A lone tryptophan sits at one edge of the binding site on the EH domain of UBA domain-containing protein 8, from Schizosaccharomyces pombe. From there, a largely hydrophobic surface runs across several helices, bordered by polar and charged side chains. Facing it is a helical minibinder of 92 residues.

Target sequence: DRSNFYQLFSKIDNENKGYIVGGEAVPFFMASHLDSEELARIWDTVDTQDRGYIDKDEFAVAMEIIKLRLSGKSLASILAYDDNPTEPTMQQNLVSDDT

Starting binder: SPEAEEALRLIDEYIQSPEFRRAFARLARRFSRAMGGGPEESEEEAERLLFRFLEIMRWIVEEMRDSENFIFFIRMLKNLIESVEEEIRAEQ

Backbone model:
Amino acid sequence: DRSNFYQLFSKIDNENKGYIVGGEAVPFFMASHLDSEELARIWDTVDTQDRGYIDKDEFAVAMEIIKLRLSGKSLASILAYDDNPTEPTMQQNLVSDDT
Amino acid sequence: SPEAEEALRLIDEYIQSPEFRRAFARLARRFSRAMGGGPEESEEEAERLLFRFLEIMRWIVEEMRDSENFIFFIRMLKNLIESVEEEIRAEQ
């Protein structure tokens, strides 16, 4: 249930922009105790628009990834379950192409 | 709950610590670069982010203690404190 993460997002996004930038997210990602390389991987995974900011849904996914990581799962296993990064050649079979 | 009372005590303690705030600022700049942020964040901006984080954590303790994620949020607070304390120790 993501409702807690959406409420948290609303508190962070106090200007009600509908997104938060990386700087605003930093304390919440640091609170994972993960090193900066792992956090960069999480950020890059959820910042699907590659614009340096994330919306509430992307933030909630990031919090879920961190929660799983803190429970003892490796980041690699968490991200592999999450629809493996799509290579360009996958587009040639491209129904919903959630790859 | 004992977890909530400890969290509030930790928030009150660290919000007042200039040493903690400065160490947070150094650490936050390193992570900001990793997350696509610019290196231009000043110490003052980083301190404002810490203040916001601690105020949000207080709100969580006061308003979300029955949440299924409450213990996770408390873990986040403690993890951030530990990360910044490690940064303080690294400076000698």
């Amino acid at each position: 249930d993501r409702s807690n993460f959406y409420q948290l997002f609303s508190k962070i996004d106090n200007e009600n922009k509908g997104y938060i930038v990386g700087g605003e997210a930093v304390p919440f990602f640091m609170a994972s105790h993960l090193d900066s390389e792992e956090l960069a991987r999480i950020w890059d995974t959820v910042d699907t628009q590659d614009r340096g900011y994330i919306d509430k849904d992307e933030f909630a996914v990031a919090m879920e990834i961190i929660k799983l990581r803190l429970s003892g799962k490796s980041l690699a296993s968490i991200l592999a379950y999450d629809d493996n990064p799509t290579e360009p050649t996958m587009q040639q079979n491209l129904v919903s192409d959630d790859t | 709950s004992p977890e909530a009372e400890e969290a509030l005590r930790l928030i009150d303690e660290y919000i007042q610590s200039p040493e903690f705030r400065r160490a947070f600022a150094r650490l936050a700049r390193r992570f900001s670069r990793a997350m696509g942020g610019g290196p231009e964040e000043s110490e003052e901006e980083a301190e404002r982010l810490l203040f916001r984080f601690l105020e949000i954590m207080r709100w969580i303790v006061e308003e979300m203690r029955d949440s299924e994620n409450f213990i996770f949020f408390i873990r986040m607070l403690k993890n951030l404190i530990e990360s910044v304390e490690e940064e303080i120790r690294a400076e000698q």

Every structure here is modelled, and every effect on binding is a computational judgment of that modelled interface, not a measurement. Each step mutates the working design, meaning the best binder so far.

Step 1 pairs M35V with E86N. On binder helix 2, M35 rests against target A25, V26, F29 and the tryptophan, W43, while E86 on helix 4 grazes target H33. What the pair does, basically, is leave predicted binding about where it was. V35 still reaches target F29 and W43 and adds G22 and L39, so a smaller hydrophobic residue seems adequate. The starting design stays.

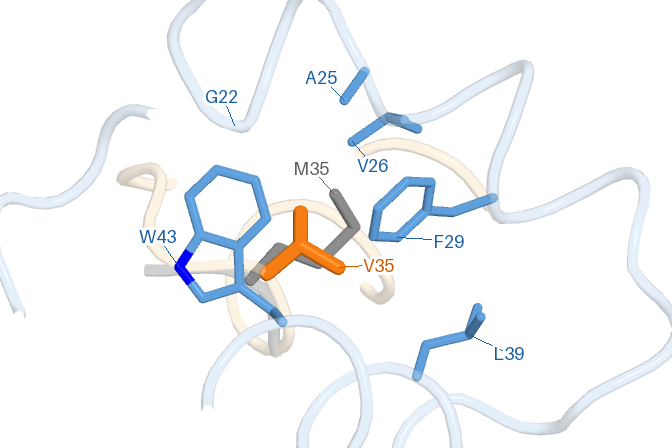
M35V is shown near target V26, F29 and W43, with the old side chain gray, the new one orange and target residues blue. Throughout, dashed lines are the polar contacts of just the one model drawn; the text follows the consensus of the predictions, so the two can differ.

Step 2 combines M35I with S67Y and S83H, replacing serines that hydrogen-bond to target N4 and H33. When you put these into the binder, predicted affinity falls. I35 keeps target W43 and H83 bonds to the target M30 backbone, but Y67, in a loop, finds no steady partner. Losing the serine bonds may be the cost, though no mutation is isolated.

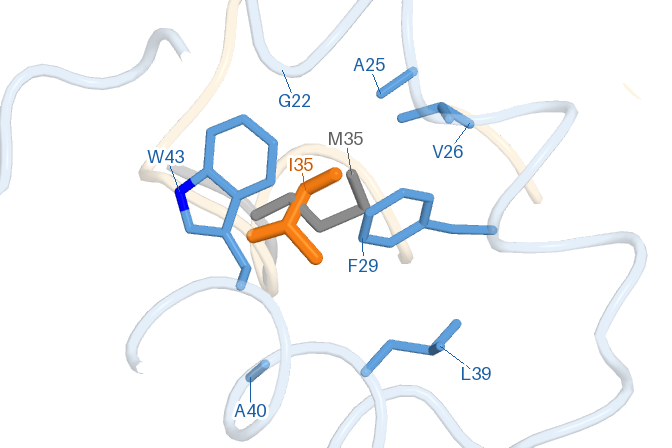
M35I sits among target G22, V26, L39 and W43.

Step 3 makes F53I and W59T on helix 3, where F53 covers target P27, F28 and A31, and W59 lies along Q7 and K11. With both introduced, modelled affinity drops steeply. I53 retains target P27 and F28, while T59 hardly reaches K11. The smaller side chains probably cannot replace the broad aromatic surfaces.

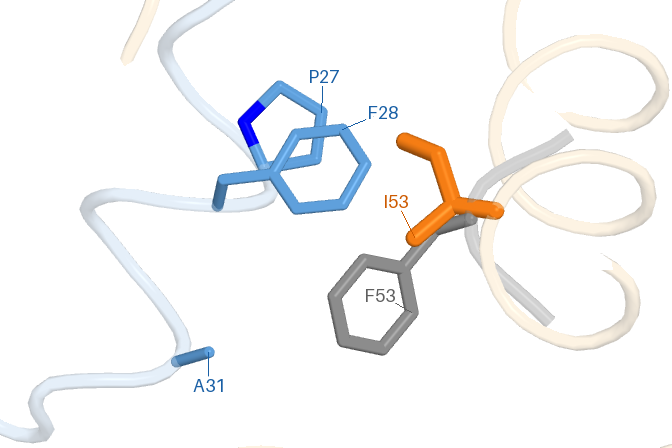
F53I faces target P27, F28 and A31.

Step 4 brings F31N, F73L and M76V. F31 on helix 2 touches target M30, S36 and L39; on helix 4, F73 meets target N4 and F5, and M76 meets F28 and A31. Set against the working design, this variant is slightly superior in predicted binding, and all three mutations are kept. N31 holds only target L39, L73 skims F5 and L8, and V76 keeps the same partners. These thinner contacts do not explain the gain.

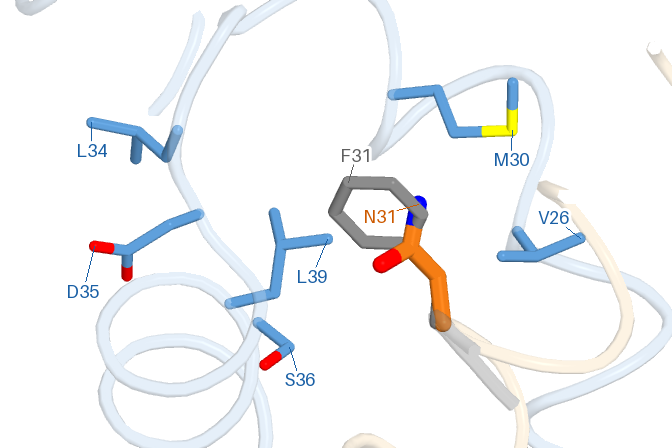
F31N lies beside target M30, S36 and L39.

Step 5 tries G37A, at a loop position with no steady contact, and W59F, over target Q7 and K11. The pair is expected to weaken binding. A37 reaches target G22 and W43, but F59 loses Q7, and helix 2 contacts shift. Either site could be responsible.

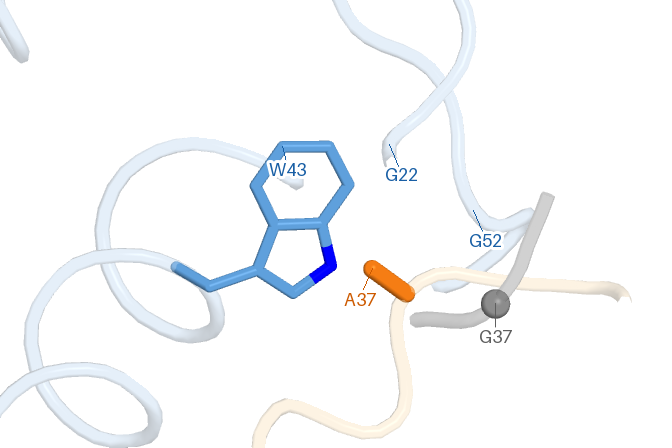
G37A appears next to target G22, W43 and G52.

Step 6 makes N69D and S83G on helix 4. N69 hydrogen-bonds to target N4 and K67, and S83 to H33. The prediction flags little change in affinity. D69 keeps its bond to target N4 and forms a salt bridge with K67, while G83 only brushes H33. Either the serine bond matters little or the changes offset each other.

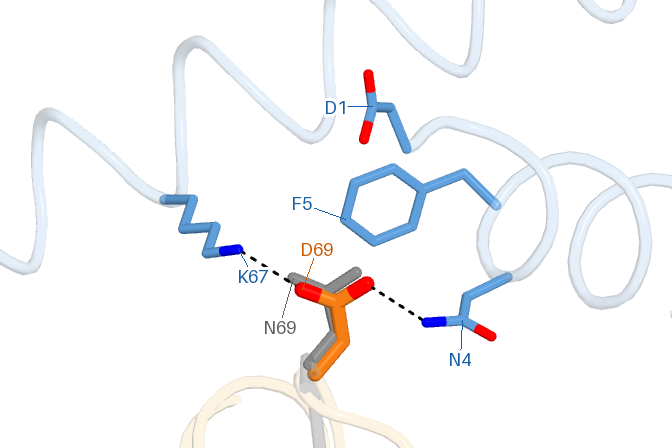
N69D is drawn with target N4, F5 and K67.

Step 7 introduces R52K on helix 3 and N79H on helix 4. R52 bonds to the backbone of target I12, and N79 to A31 and H33. What they do, basically, is leave computed binding as it was. K52 keeps the target I12 bond and adds N14; H79 loses the A31 bond but reaches L70. Both look like workable polar substitutes, though neither is kept.

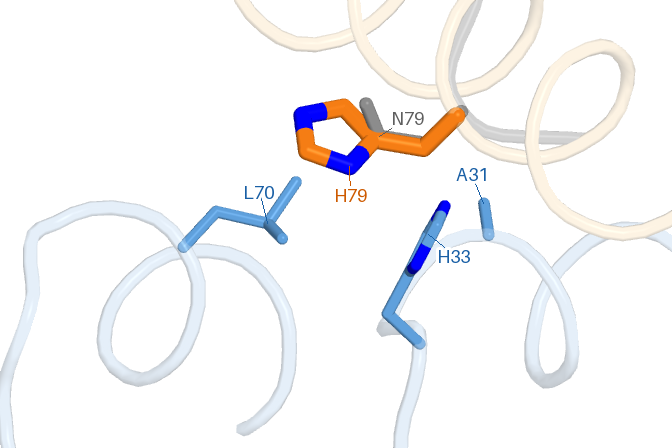
N79H sits near target A31, H33 and L70.

Step 8 pairs A34R, on helix 2 against target S36, with R52H, at the target I12 backbone. Put these in, and predicted affinity dips slightly. R34 forms a salt bridge with target E37, and H52 bonds to the K11 and I12 backbones. Exposed polar contacts compete with water, so they may not repay the packing lost elsewhere, at target G22, L39 and L70.

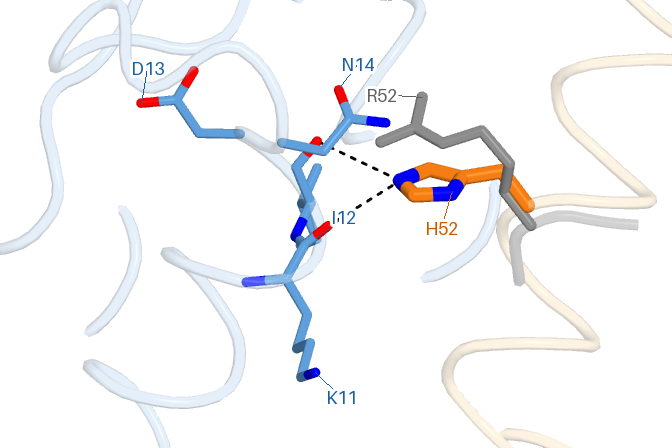
R52H lies alongside target K11, I12 and N14.

Step 9 joins the loop mutation G37A to I56V and V76L. I56 on helix 3 touches target K11, I12 and F28, and V76 touches F28 and A31. With the three introduced, modelled affinity falls. A37 again reaches target G22 and W43, but both V56 and L76 lose F28. Uncovering that ring is one possible cause.

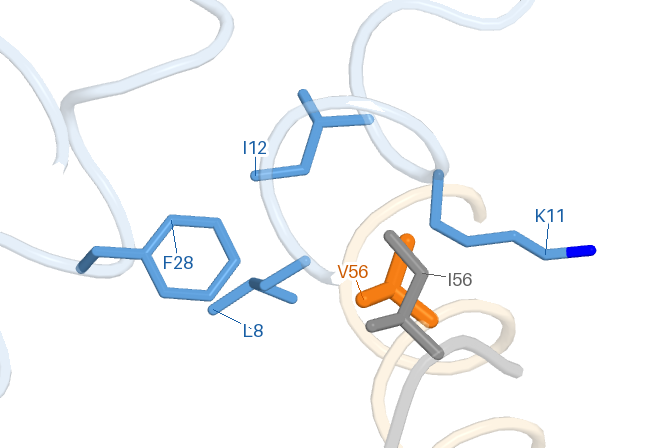
I56V faces target K11, I12 and F28.

Step 10 puts G37A with L49N, replacing a helix 3 leucine that leans on target E24 and P27. Compared with the working design, its predicted binding is superior, and both mutations carry forward. A37 touches target W43, N49 hydrogen-bonds to the G23 backbone, and binder R52 gains a salt bridge with target E24. A polar residue may suit this acidic edge better than leucine, although L49N is never tested alone.

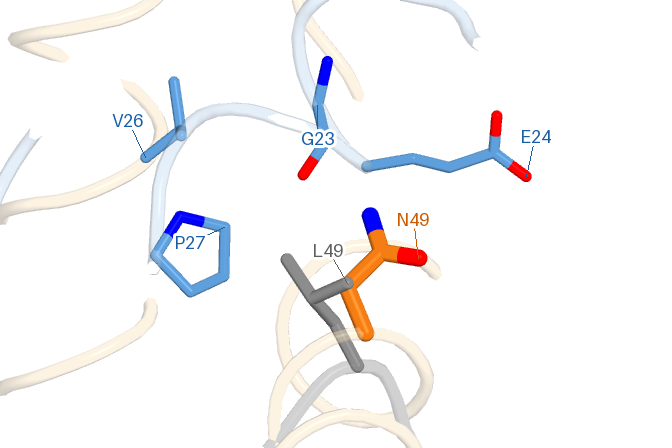
L49N is shown by target G23, E24 and P27.

Step 11 makes M35S, R52L and E82Q. M35 now nestles among target V26, F29, L39 and W43; R52 bonds to I12, N14 and E24; E82 on helix 4 touches H33. The set is expected to weaken binding greatly. Q82 keeps its contact, but S35 gives up the hydrophobic patch and L52 merely rests on target I12. Losing both packing and polar bonds probably explains the drop.

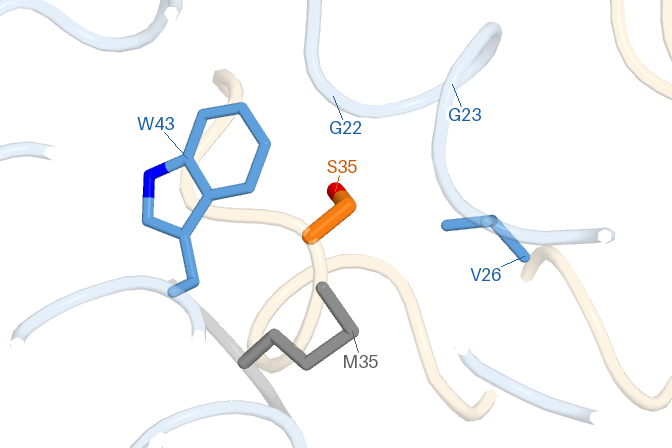
M35S appears near target G22, V26 and W43, with the old binder laid onto the new pose.

Step 12 combines M35G, at that same patch, with N69D, beside target N4 and K67. The prediction flags an affinity loss. G35 makes only a backbone bond to target G22, binder A37 leaves target W43, and D69 pairs with K67. Since N69D was tolerated earlier, the missing methionine side chain is the likelier cause.

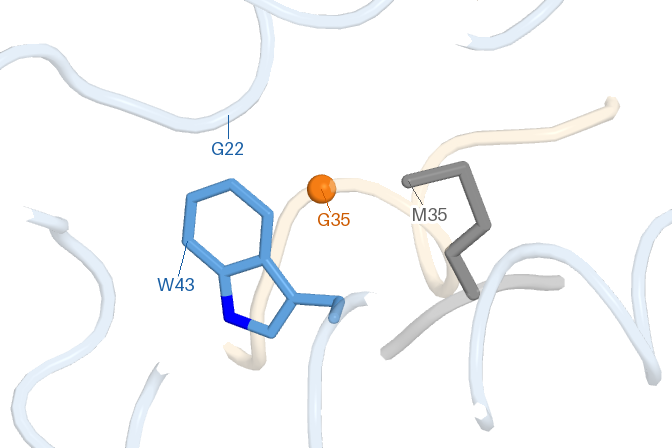
M35G is drawn with target G22 and W43, the old binder overlaid on the new pose.

Step 13 tries I56V, W59F and N69D. I56 currently touches target K11 and I12, W59 touches K11, and N69 bonds to N4 and K67. What the trio does, basically, is leave predicted binding unchanged. V56 keeps its partners and adds target F28, F59 stays on K11, and D69 makes its salt bridge. These conservative swaps seem to preserve what matters here, but none is kept.

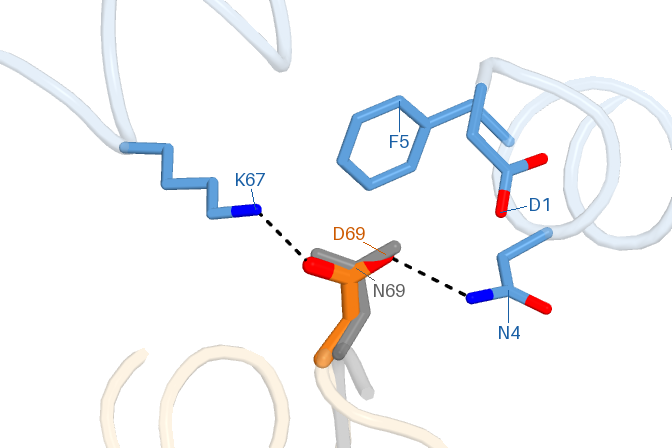
N69D sits among target D1, N4, F5 and K67.

Step 14 brings A28F, N31V and L80H. On helix 2, A28 grazes target V26 and M30 and N31 touches L39; on helix 4, L80 covers target P27 and M30. When you put these in, computed affinity falls. The new F28 and V31 both reach target V26, and H80 bonds to the P27 backbone. Histidine may be too polar for this spot, or the phenylalanine may crowd binder N49, which loses its bond to target G23.

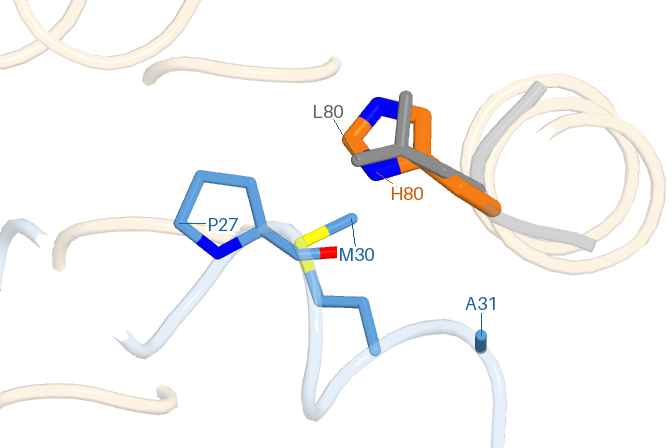
L80H faces target P27, M30 and A31.

Step 15 pairs R52N with W59Y, changing the partner of target I12, N14 and E24 and the ring over target K11. With both introduced, modelled affinity holds steady, and the working design stands. Y59 stays on target K11, while N52 has no lasting contact. The arginine's bonds apparently contribute less than their appearance suggests.

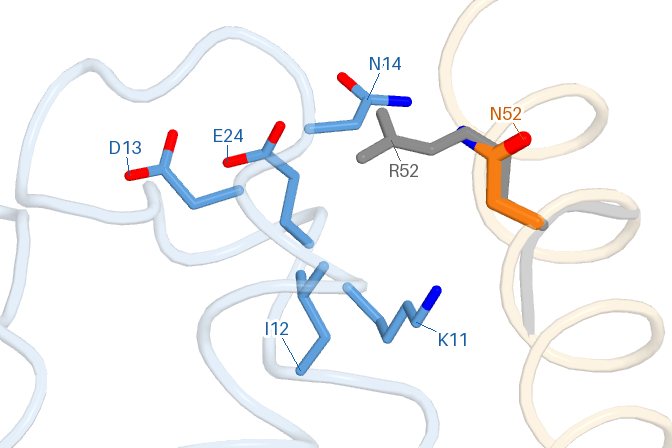
R52N is shown with target I12, N14 and E24.

Step 16 tests W59Y, over target K11, with A28S, where alanine skims target V26 and M30. Set against the working design, its predicted binding is probably inferior. Y59 keeps target K11, and S28 only brushes G23 and V26. The contacts offer no clear explanation.

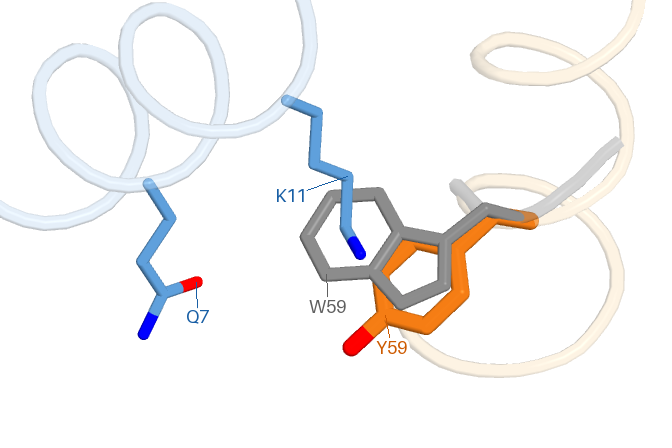
W59Y lies next to target Q7 and K11.

Step 17 makes G36A, in the loop grazing target W43, and F53I, over target P27 and F28. They are expected to weaken binding sharply. Both new residues keep the same partners, so the contacts say little. Still, both variants carrying F53I suffer large predicted losses, which points to the aromatic ring, though losing glycine's flexibility could also matter.

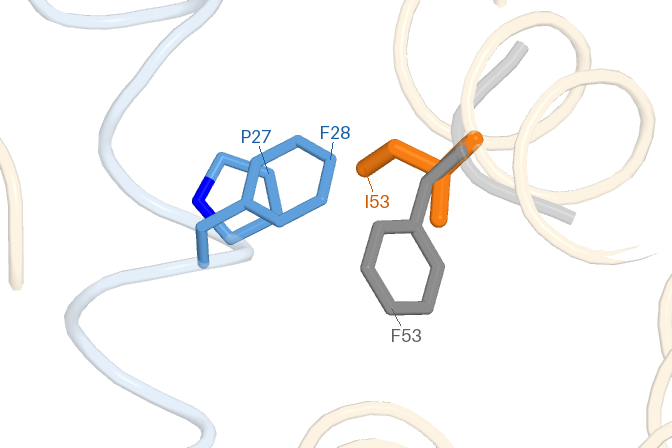
F53I sits against target P27 and F28.

Step 18 combines L73F and V76L on helix 4. L73 lightly touches target F5, L8 and M63, and V76 rests on F28 and A31. The prediction flags an affinity gain, and both join the working design. The restored F73 settles against target N4, F5 and L8, while L76 keeps only A31. Fuller packing by the ring is a plausible reason, but the two mutations cannot be separated.

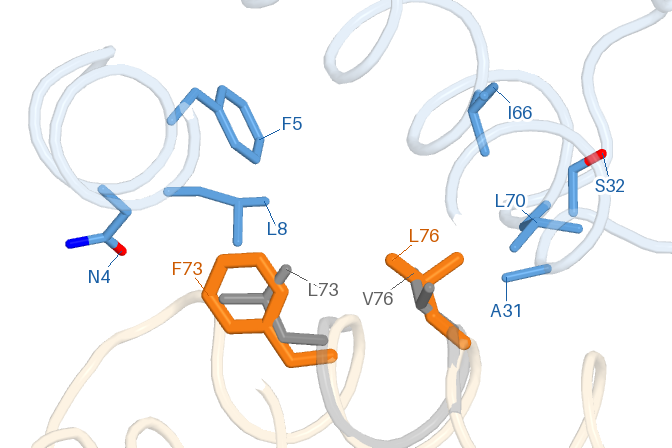
V76L and L73F appear with target N4, F5, L8 and A31.

Step 19 makes N31L, where asparagine now touches target M30, and N69D, at the bonds to target N4 and K67. What they do, basically, is leave predicted binding level, so neither is kept. L31 spreads over target M30, S36 and L39, and D69 again pairs with K67. Extra packing at position 31 seems to add little.

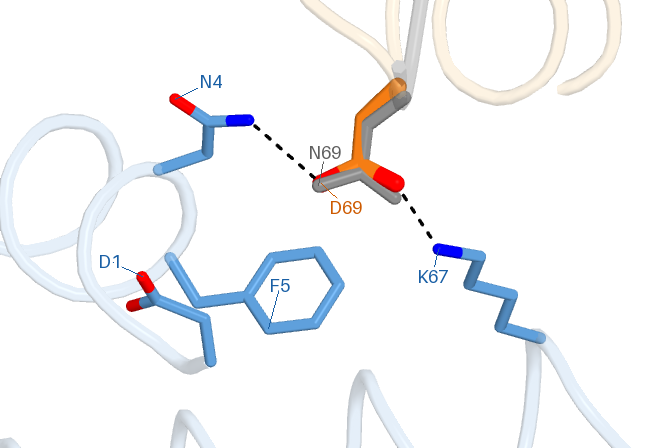
N69D lies near target N4, F5 and K67.

The best design is the one from step 18, and it is predicted to bind far better than the start. Its net mutations are F31N, G37A, L49N and M76L.

Final binder: SPEAEEALRLIDEYIQSPEFRRAFARLARRNSRAMGAGPEESEEEAERNLFRFLEIMRWIVEEMRDSENFIFFIRLLKNLIESVEEEIRAEQ

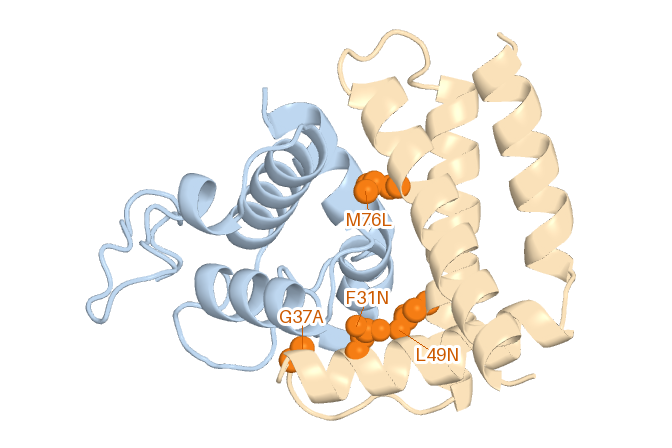
The final complex shows the target in pale blue, the binder in pale orange and side chains that differ from the start as orange spheres.

For this target, the predictions favor a hydrophobic center with a polar rim. The best design has phenylalanine at binder position 53, over target P27 and F28, and at 73, against N4, F5 and L8, together with leucine at 76. Position 35 appears to need a hydrophobic side chain for the patch around target W43: methionine serves, and valine is tolerated. Leucine at 80 and an aromatic ring at 59, along target K11, also fit the better variants. Binder F24, L27 and F72 add further packing but are never varied.

At the rim, the predictions favor alanine at binder position 37, beside target W43, combined with asparagine at 49, bonded to the G23 backbone. Binder positions 31, 52 and 69 are more forgiving, and adding a salt bridge at 69 brings no evident gain. The changes to avoid, bearing in mind that each came with other mutations, are isoleucine at 53, serine or glycine at 35 and, less certainly, threonine at 59 and histidine at 80.